The target is an HTH gntR-type domain-containing protein, or possibly one domain of it: MSIVFKTRTQLVVEAIREKILTGAIKAGEPLRQAALATELNVSRIPVREALVQLEGEGLVSFEPHKGATASALSIEQVEELFELRALLETNVLAESLKHITDEQLTKAGDILSQLEEALGEEDSSNSWSELNSEFHNCLYSAANRPQTQDIINTLNKNADRYIRMHLLWLGKIDKAEVQHRDILHACMQRDVKKAIKLMKAHILESGEEIKEFLQQRESSEG

The starting binder is a nanobody: QVQLQESGGGLVQPGGSLRLSCAASGLISSLGAIGWFRQAPGKEREFVAMIRWYGTRTDYADSVKGRFTISRDNGKNTVYLQMDSLKPEDTAVYYCAASTGGASRKRFINGDLSWGQGTQVTVSS

Predicted structure:
Amino acid sequence: MSIVFKTRTQLVVEAIREKILTGAIKAGEPLRQAALATELNVSRIPVREALVQLEGEGLVSFEPHKGATASALSIEQVEELFELRALLETNVLAESLKHITDEQLTKAGDILSQLEEALGEEDSSNSWSELNSEFHNCLYSAANRPQTQDIINTLNKNADRYIRMHLLWLGKIDKAEVQHRDILHACMQRDVKKAIKLMKAHILESGEEIKEFLQQRESSEG
Amino acid sequence: QVQLQESGGGLVQPGGSLRLSCAASGLISSLGAIGWFRQAPGKEREFVAMIRWYGTRTDYADSVKGRFTISRDNGKNTVYLQMDSLKPEDTAVYYCAASTGGASRKRFINGDLSWGQGTQVTVSS
């Protein structure tokens, strides 16, 4: 079926997300359900549901004494997070490739296929973010570096809203899929130097593209 | 770029079997999926089956499920289509196709693919 019907909640999610990503709603700005319902000409029920979904996406925070607020989008945070990701993930990938089996790489290929199916769907409620993390973590799984992996997982949680922005809002799905396949191929060849180079480029290029968007957004506001 | 060469077509009786082969060459590292389409006389080209170049996942058109099996030999860069229980309706030119982008079924069927030249399959009593 080629037609996807969107619920009232999904339309509200898209409207609020666009406002946050374009800067129409600023970091820390209260997201008042009644005001949003009036502005978007809907009842408060789909607004409340949308804010819960946006919290799951990392674009909204529910805070004591403030209620729902828009999450910060920071050029400085993107720069540091993605530099740390590149440093740690390439290091753990190099160690993992010393031990990784063909069976583990086949599993990574199946996770990648599931991710590509999820990214091809128009429904934003799918689990593609989790599958993206599972693909990378599967590649690192043979390193036997659980403390490093815990830090990587924390960095990726903090980067999740930027990764969503890059793939979905900035339209970089096709590029990321080519990069994922090239990385997996290098891993299957046990070409460690190439795999590290490709993984580093994958992470840092996405960081730069996100920074460029945020820089342009700040210039338009100023 | 990827080049594709099909083989294995021919004439077979209803209920018979054939195995098609598709050898891939060129820029293999960028492959997402390889699969088969077919075009019967006077009809539009239609999807038959696909396999992801990495991993184990496959997809089939409903009309061939249970009768056709797609498989891959990465050592030979070759994809096979085993066609069993053939029917006169399976008569068509079968084309191998490959994607270098996303490997989802939707994107494979609707995508910009590299094509082979085709091999004729005729099912006739």

The site lies on the target's helices, within T106 to G120 and D174 to M188. It is rich in acidic residues, including D110, E116, E117, D174, E177 and D182, with R181, L184, H185 and M188 alongside. Nanobody residues are numbered sequentially along the chain. Every structure and every change in binding here comes from computation, not measurement.

Problem: Binder Y54, in CDR2, rests against the target's L184, H185 and M188 and hydrogen-bonds to H185. G102, in CDR3, grazes target E116 and E177. Does Y54F+G102E do anything to binding?

Solution: Yes, it is predicted to weaken it greatly, and no reliable pose emerges. The lost hydroxyl could matter, as could a new side chain crowded beside two glutamates, but this candidate cannot separate them. The start remains the running best.

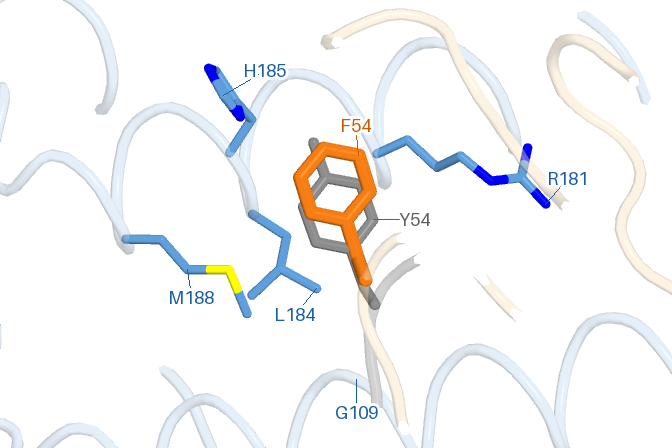
Y54F overlaid on the starting pose near target L184, H185 and M188, with the old side chain gray, the new one orange and target residues blue. In every panel, a dashed line is a polar contact in that particular model; the text follows the consensus of the predictions, so the two can differ.

Problem: Binder R107, in CDR3, forms salt bridges with target D174 and E177. Does R107N compromise binding?

Solution: Yes, severely, according to the prediction, which leaves the pose uncertain. Asparagine is short and neutral, so it probably cannot replace a long, positive side chain reaching two carboxylates. R107 stays.

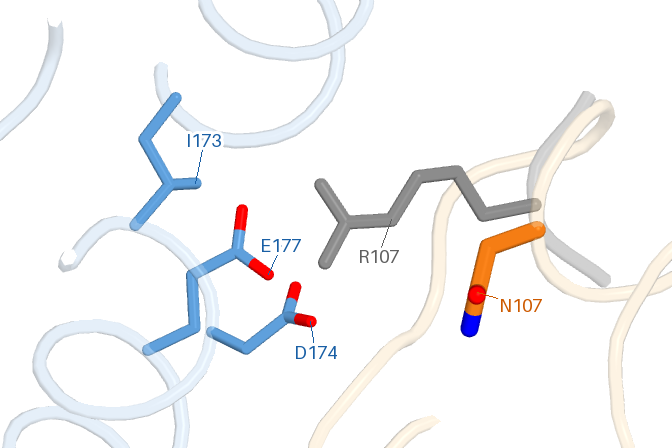
R107N overlaid on the starting pose near target D174 and E177.

Problem: Binder R52, in CDR2, makes a salt bridge with target E117, and the backbone of A103, in CDR3, hydrogen-bonds to target E116. What happens to binding with R52M+A103T?

Solution: It probably deteriorates, and the model offers no dependable pose. Methionine cannot form the salt bridge, and branched threonine may fit poorly so close to the helix. Either could be responsible, and neither is kept.

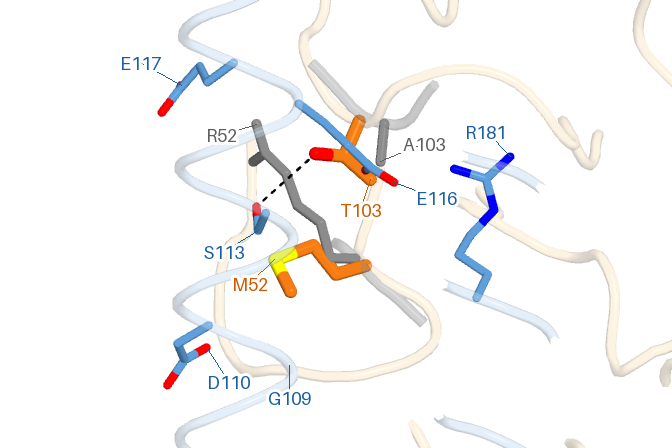
R52M+A103T with target S113, E116 and E117.

Problem: Binder S104, in CDR3, sits against target E117. Is complex formation favored or disfavored by S104H?

Solution: Strongly disfavored in the model, with no clear placement of the binder. A histidine ring may need more room than this spot allows, so the small serine stays.

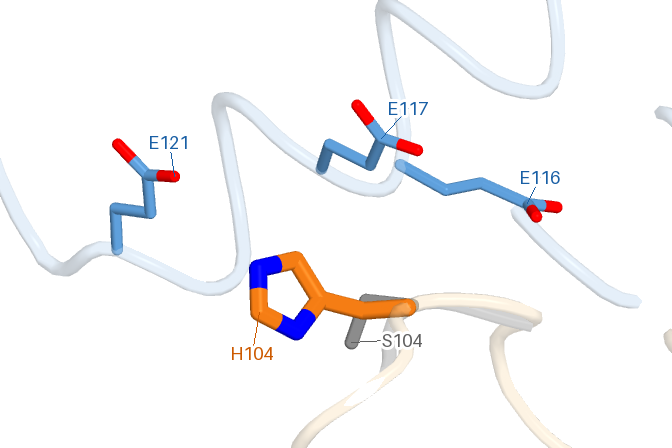
S104H with target E116, E117 and E121.

Problem: Binder G32, in CDR1, only brushes target R181. What is the expected affinity change for G32I?

Solution: A large predicted decrease, without a trustworthy pose. So light a contact does not explain the loss. Perhaps there is no space for a side chain, or the loop needs a backbone shape that glycine adopts easily. The mutation is dropped.

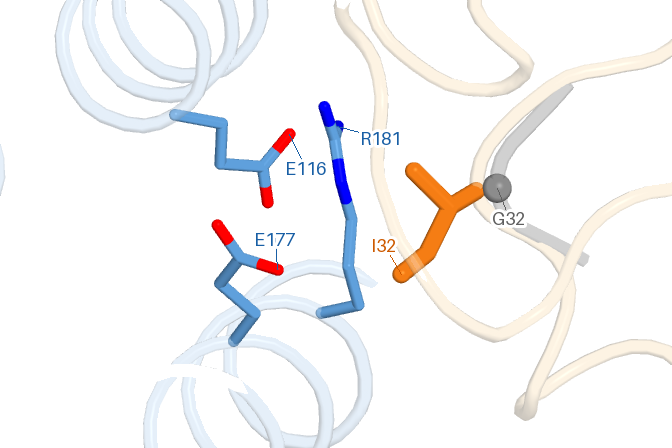
G32I with target E116, E177 and R181.

Problem: Binder G102 lies at the edge of target E116 and E177. What is G102E alone likely to do to binding?

Solution: Likely diminish it sharply, and the pose is unresolved. Giving up glycine may crowd or reshape CDR3, with charge repulsion a possible extra cost. This mutation is enough to account for the Y54F+G102E result, leaving the effect of Y54F unknown. G102 stays.

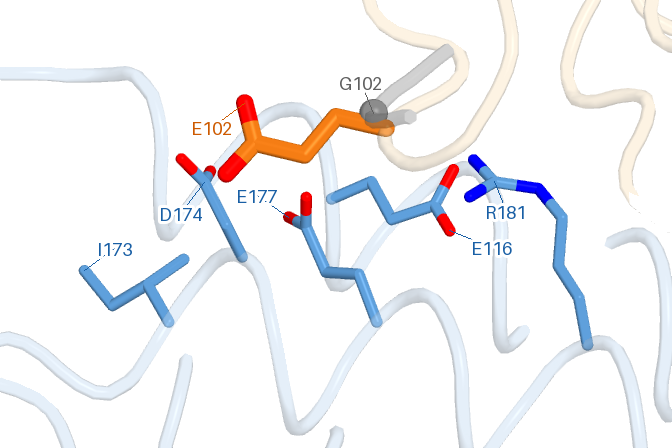
G102E overlaid on the starting pose near target E116, E177 and R181.

Problem: Binder L31, in CDR1, makes only glancing contact with target R181. Does L31G affect binding at all?

Solution: Yes, it is predicted to weaken it, and no firm pose is found. The contacts say little about why. Leucine may support the loop's shape, which glycine would loosen. L31 is retained.

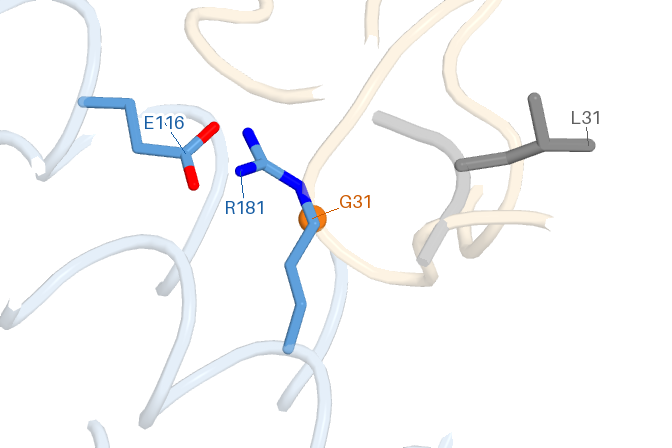
L31G overlaid on the starting pose near target E116 and R181.

Problem: Back at binder G32, which skims target R181, does G32D compromise binding?

Solution: Yes, the computed loss is large, and the pose is again uncertain. Aspartate could in principle pair with arginine, yet it fares poorly, as isoleucine does. That suggests a need for glycine's size or flexibility, and the running best is unchanged.

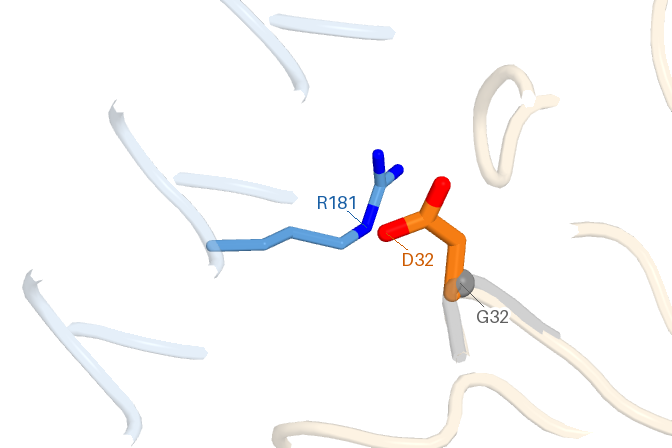
G32D overlaid on the starting pose near target R181.

Problem: What happens to binding when G102, lightly touching target E116 and E177, takes the mutation G102L?

Solution: It probably deteriorates a great deal, with no convincing pose. Leucine is uncharged, so repulsion cannot explain both substitutions here. Crowding or an altered loop shape fits both, and glycine stays.

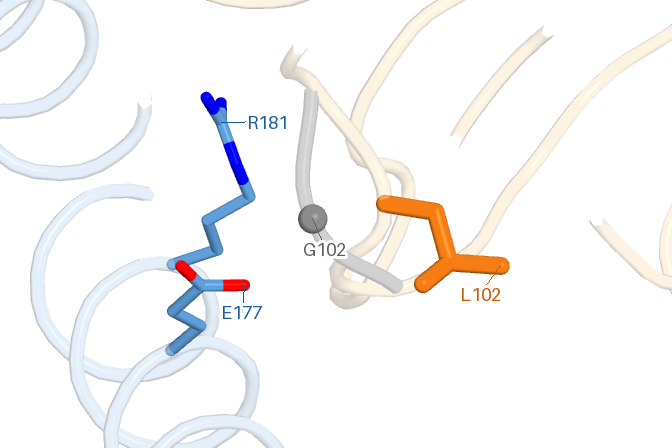
G102L with target E177 and R181.

Problem: Binder K106, in CDR3, just reaches target G120. Is complex formation favored or disfavored by K106L?

Solution: Heavily disfavored, the model predicts, and it settles on no pose. That faint contact is not an explanation, though lysine's positive charge may help at a distance near such an acidic surface. K106 is kept.

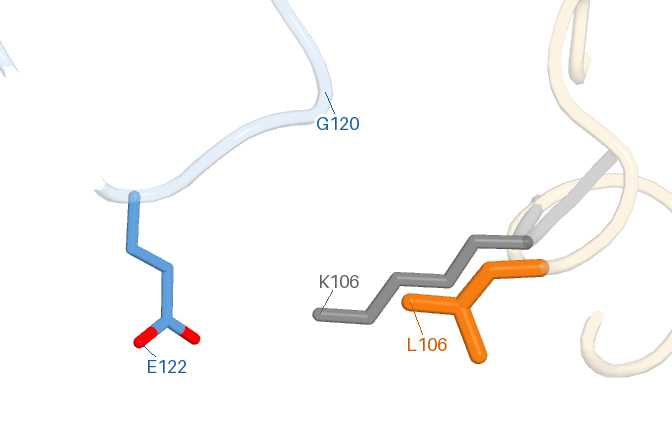
K106L overlaid on the starting pose near target G120 and E122.

Problem: Binder R57, in CDR2, leans on target S113. What affinity change is expected for R57Y?

Solution: A predicted decrease, with the binder's placement in doubt. A stiff, neutral ring probably suits the stretch between target D110 and E117 less well than flexible, positive arginine. The start is still the running best.

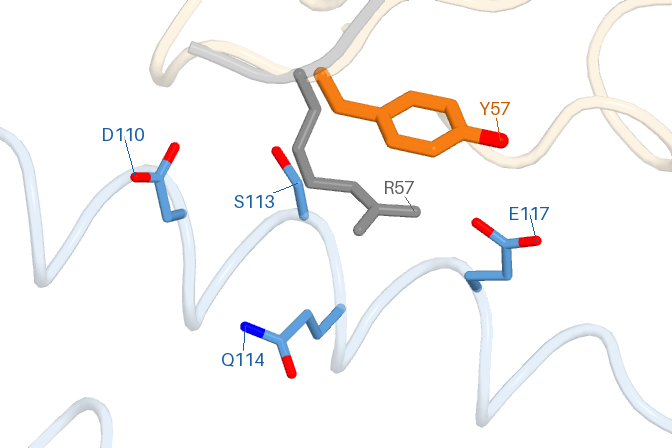
R57Y with target D110, S113, Q114 and E117.

Problem: Binder I28, in CDR1, has no steady contact with the target, while R105, in CDR3, hydrogen-bonds through its backbone to target E117. What is I28T+R105F likely to do to binding?

Solution: Likely enhance it greatly, and this candidate becomes the running best. T28 still makes no steady contact, and F105 only grazes E117. The gains appear elsewhere: binder S30 makes a backbone hydrogen bond to target R181, Y54 packs against that same arginine, and R57 hydrogen-bonds to target S113. The loops may be settling into a better fit, but neither mutation can be credited alone. Both carry forward.

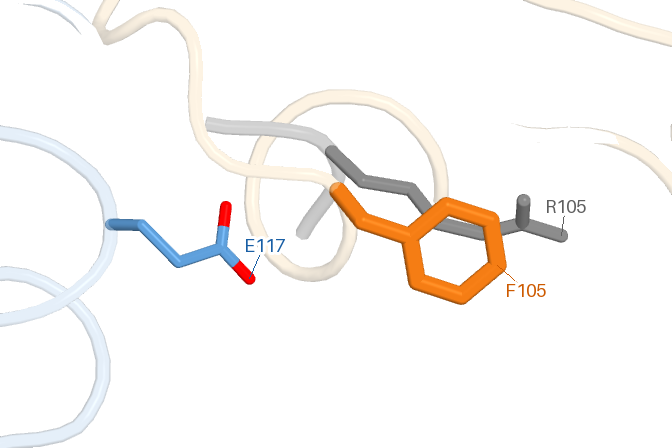
R105F with target E117.

Problem: In the new running best, binder R107 bridges target D174 and E177 and hydrogen-bonds to the backbone of target E116. Does R107E do anything to binding?

Solution: Yes, it is predicted to weaken it drastically, leaving no reliable pose. Glutamate brings a negative charge to an acidic patch. Since neutral asparagine also does badly, arginine's charge and reach both seem valuable, and it stays.

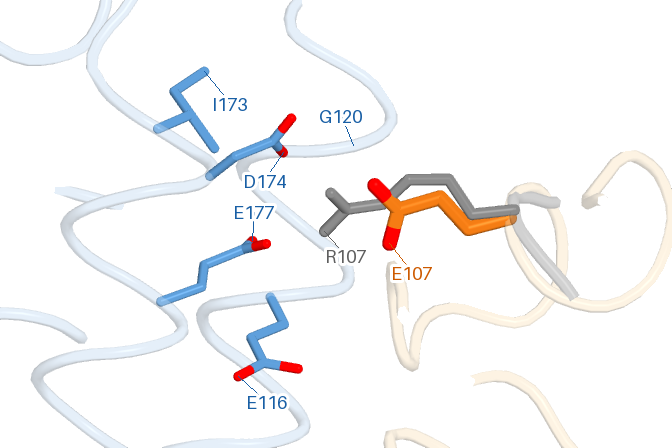
R107E overlaid on the running best's pose near target E116, D174 and E177.

Problem: Binder R57 now lies against target D110 and Q114 and hydrogen-bonds to S113. Does R57H compromise binding?

Solution: Yes, modelled binding falls. H57 merely brushes S113, and new packing of binder T56 against target D110 does not make up the difference. As with tyrosine, a ring seems a poor substitute for arginine's long, charged arm. R57 is retained.

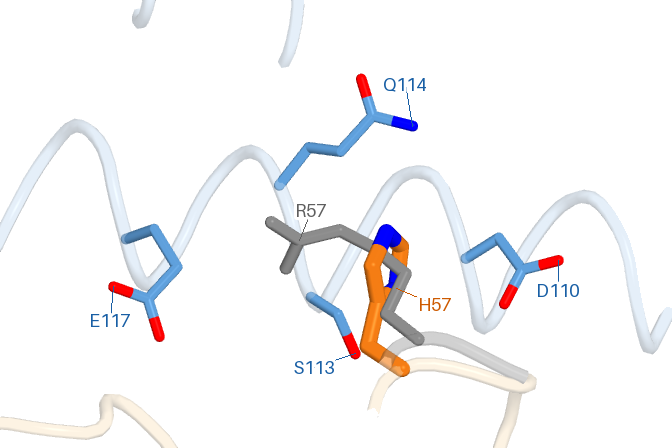
R57H with target D110, S113, Q114 and E117.

Problem: Binder S30, in CDR1, hydrogen-bonds to target D182 and, through its backbone, to R181. What happens to binding with S30R?

Solution: It probably improves. R30 keeps the backbone bond, forms a salt bridge with D182 and packs against target V178. Elsewhere, binder A103 gains packing on target S113, while R52 loses its salt bridge with target E117. Arginine likely helps by offering a charged tip to the aspartate and a long stem to the valine. The mutation is kept.

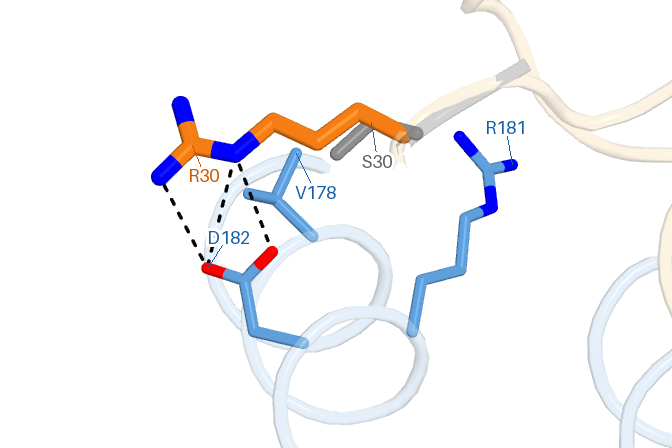
S30R with target V178, R181 and D182.

The best design overall is I28T+S30R+R105F, with a confidently modelled interface and predicted binding far better than the start's: QVQLQESGGGLVQPGGSLRLSCAASGLTSRLGAIGWFRQAPGKEREFVAMIRWYGTRTDYADSVKGRFTISRDNGKNTVYLQMDSLKPEDTAVYYCAASTGGASFKRFINGDLSWGQGTQVTVSS

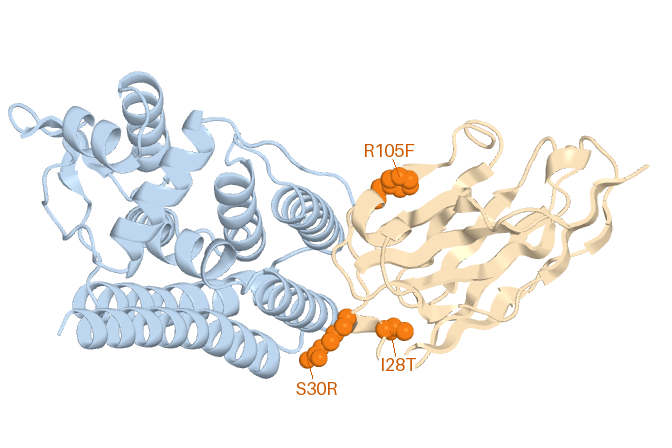
The whole final complex, with the target pale blue, the binder pale orange and the side chains that differ from the start as orange spheres.

So what does this target want? The predictions favor arginines facing its acidic residues: binder R30 at D182, R107 at E177, and R57 at E117, where it also contacts D110, S113 and Q114. Binder Y54 supplies an aromatic surface against target R181, L184, H185 and M188, while S29 rests on H185 and T56 hydrogen-bonds to D110. These three are supported by the modelled structure, with none tested alone.

The predictions also favor small residues where CDR3 runs close to the helices. The backbones of binder T100 and G101 hold target R181, A103 holds E116, and S104 fits against E117. T28 and F105 are favored as a pair, for reasons their own contacts do not reveal.

The changes to avoid, by these predictions, are added side chains at binder G32 or G102, bulk at S104, rings at R57 and loss of the charge at R107. Binder L31 and K106 are also worth keeping: a residue that hardly meets the target can still matter to predicted binding.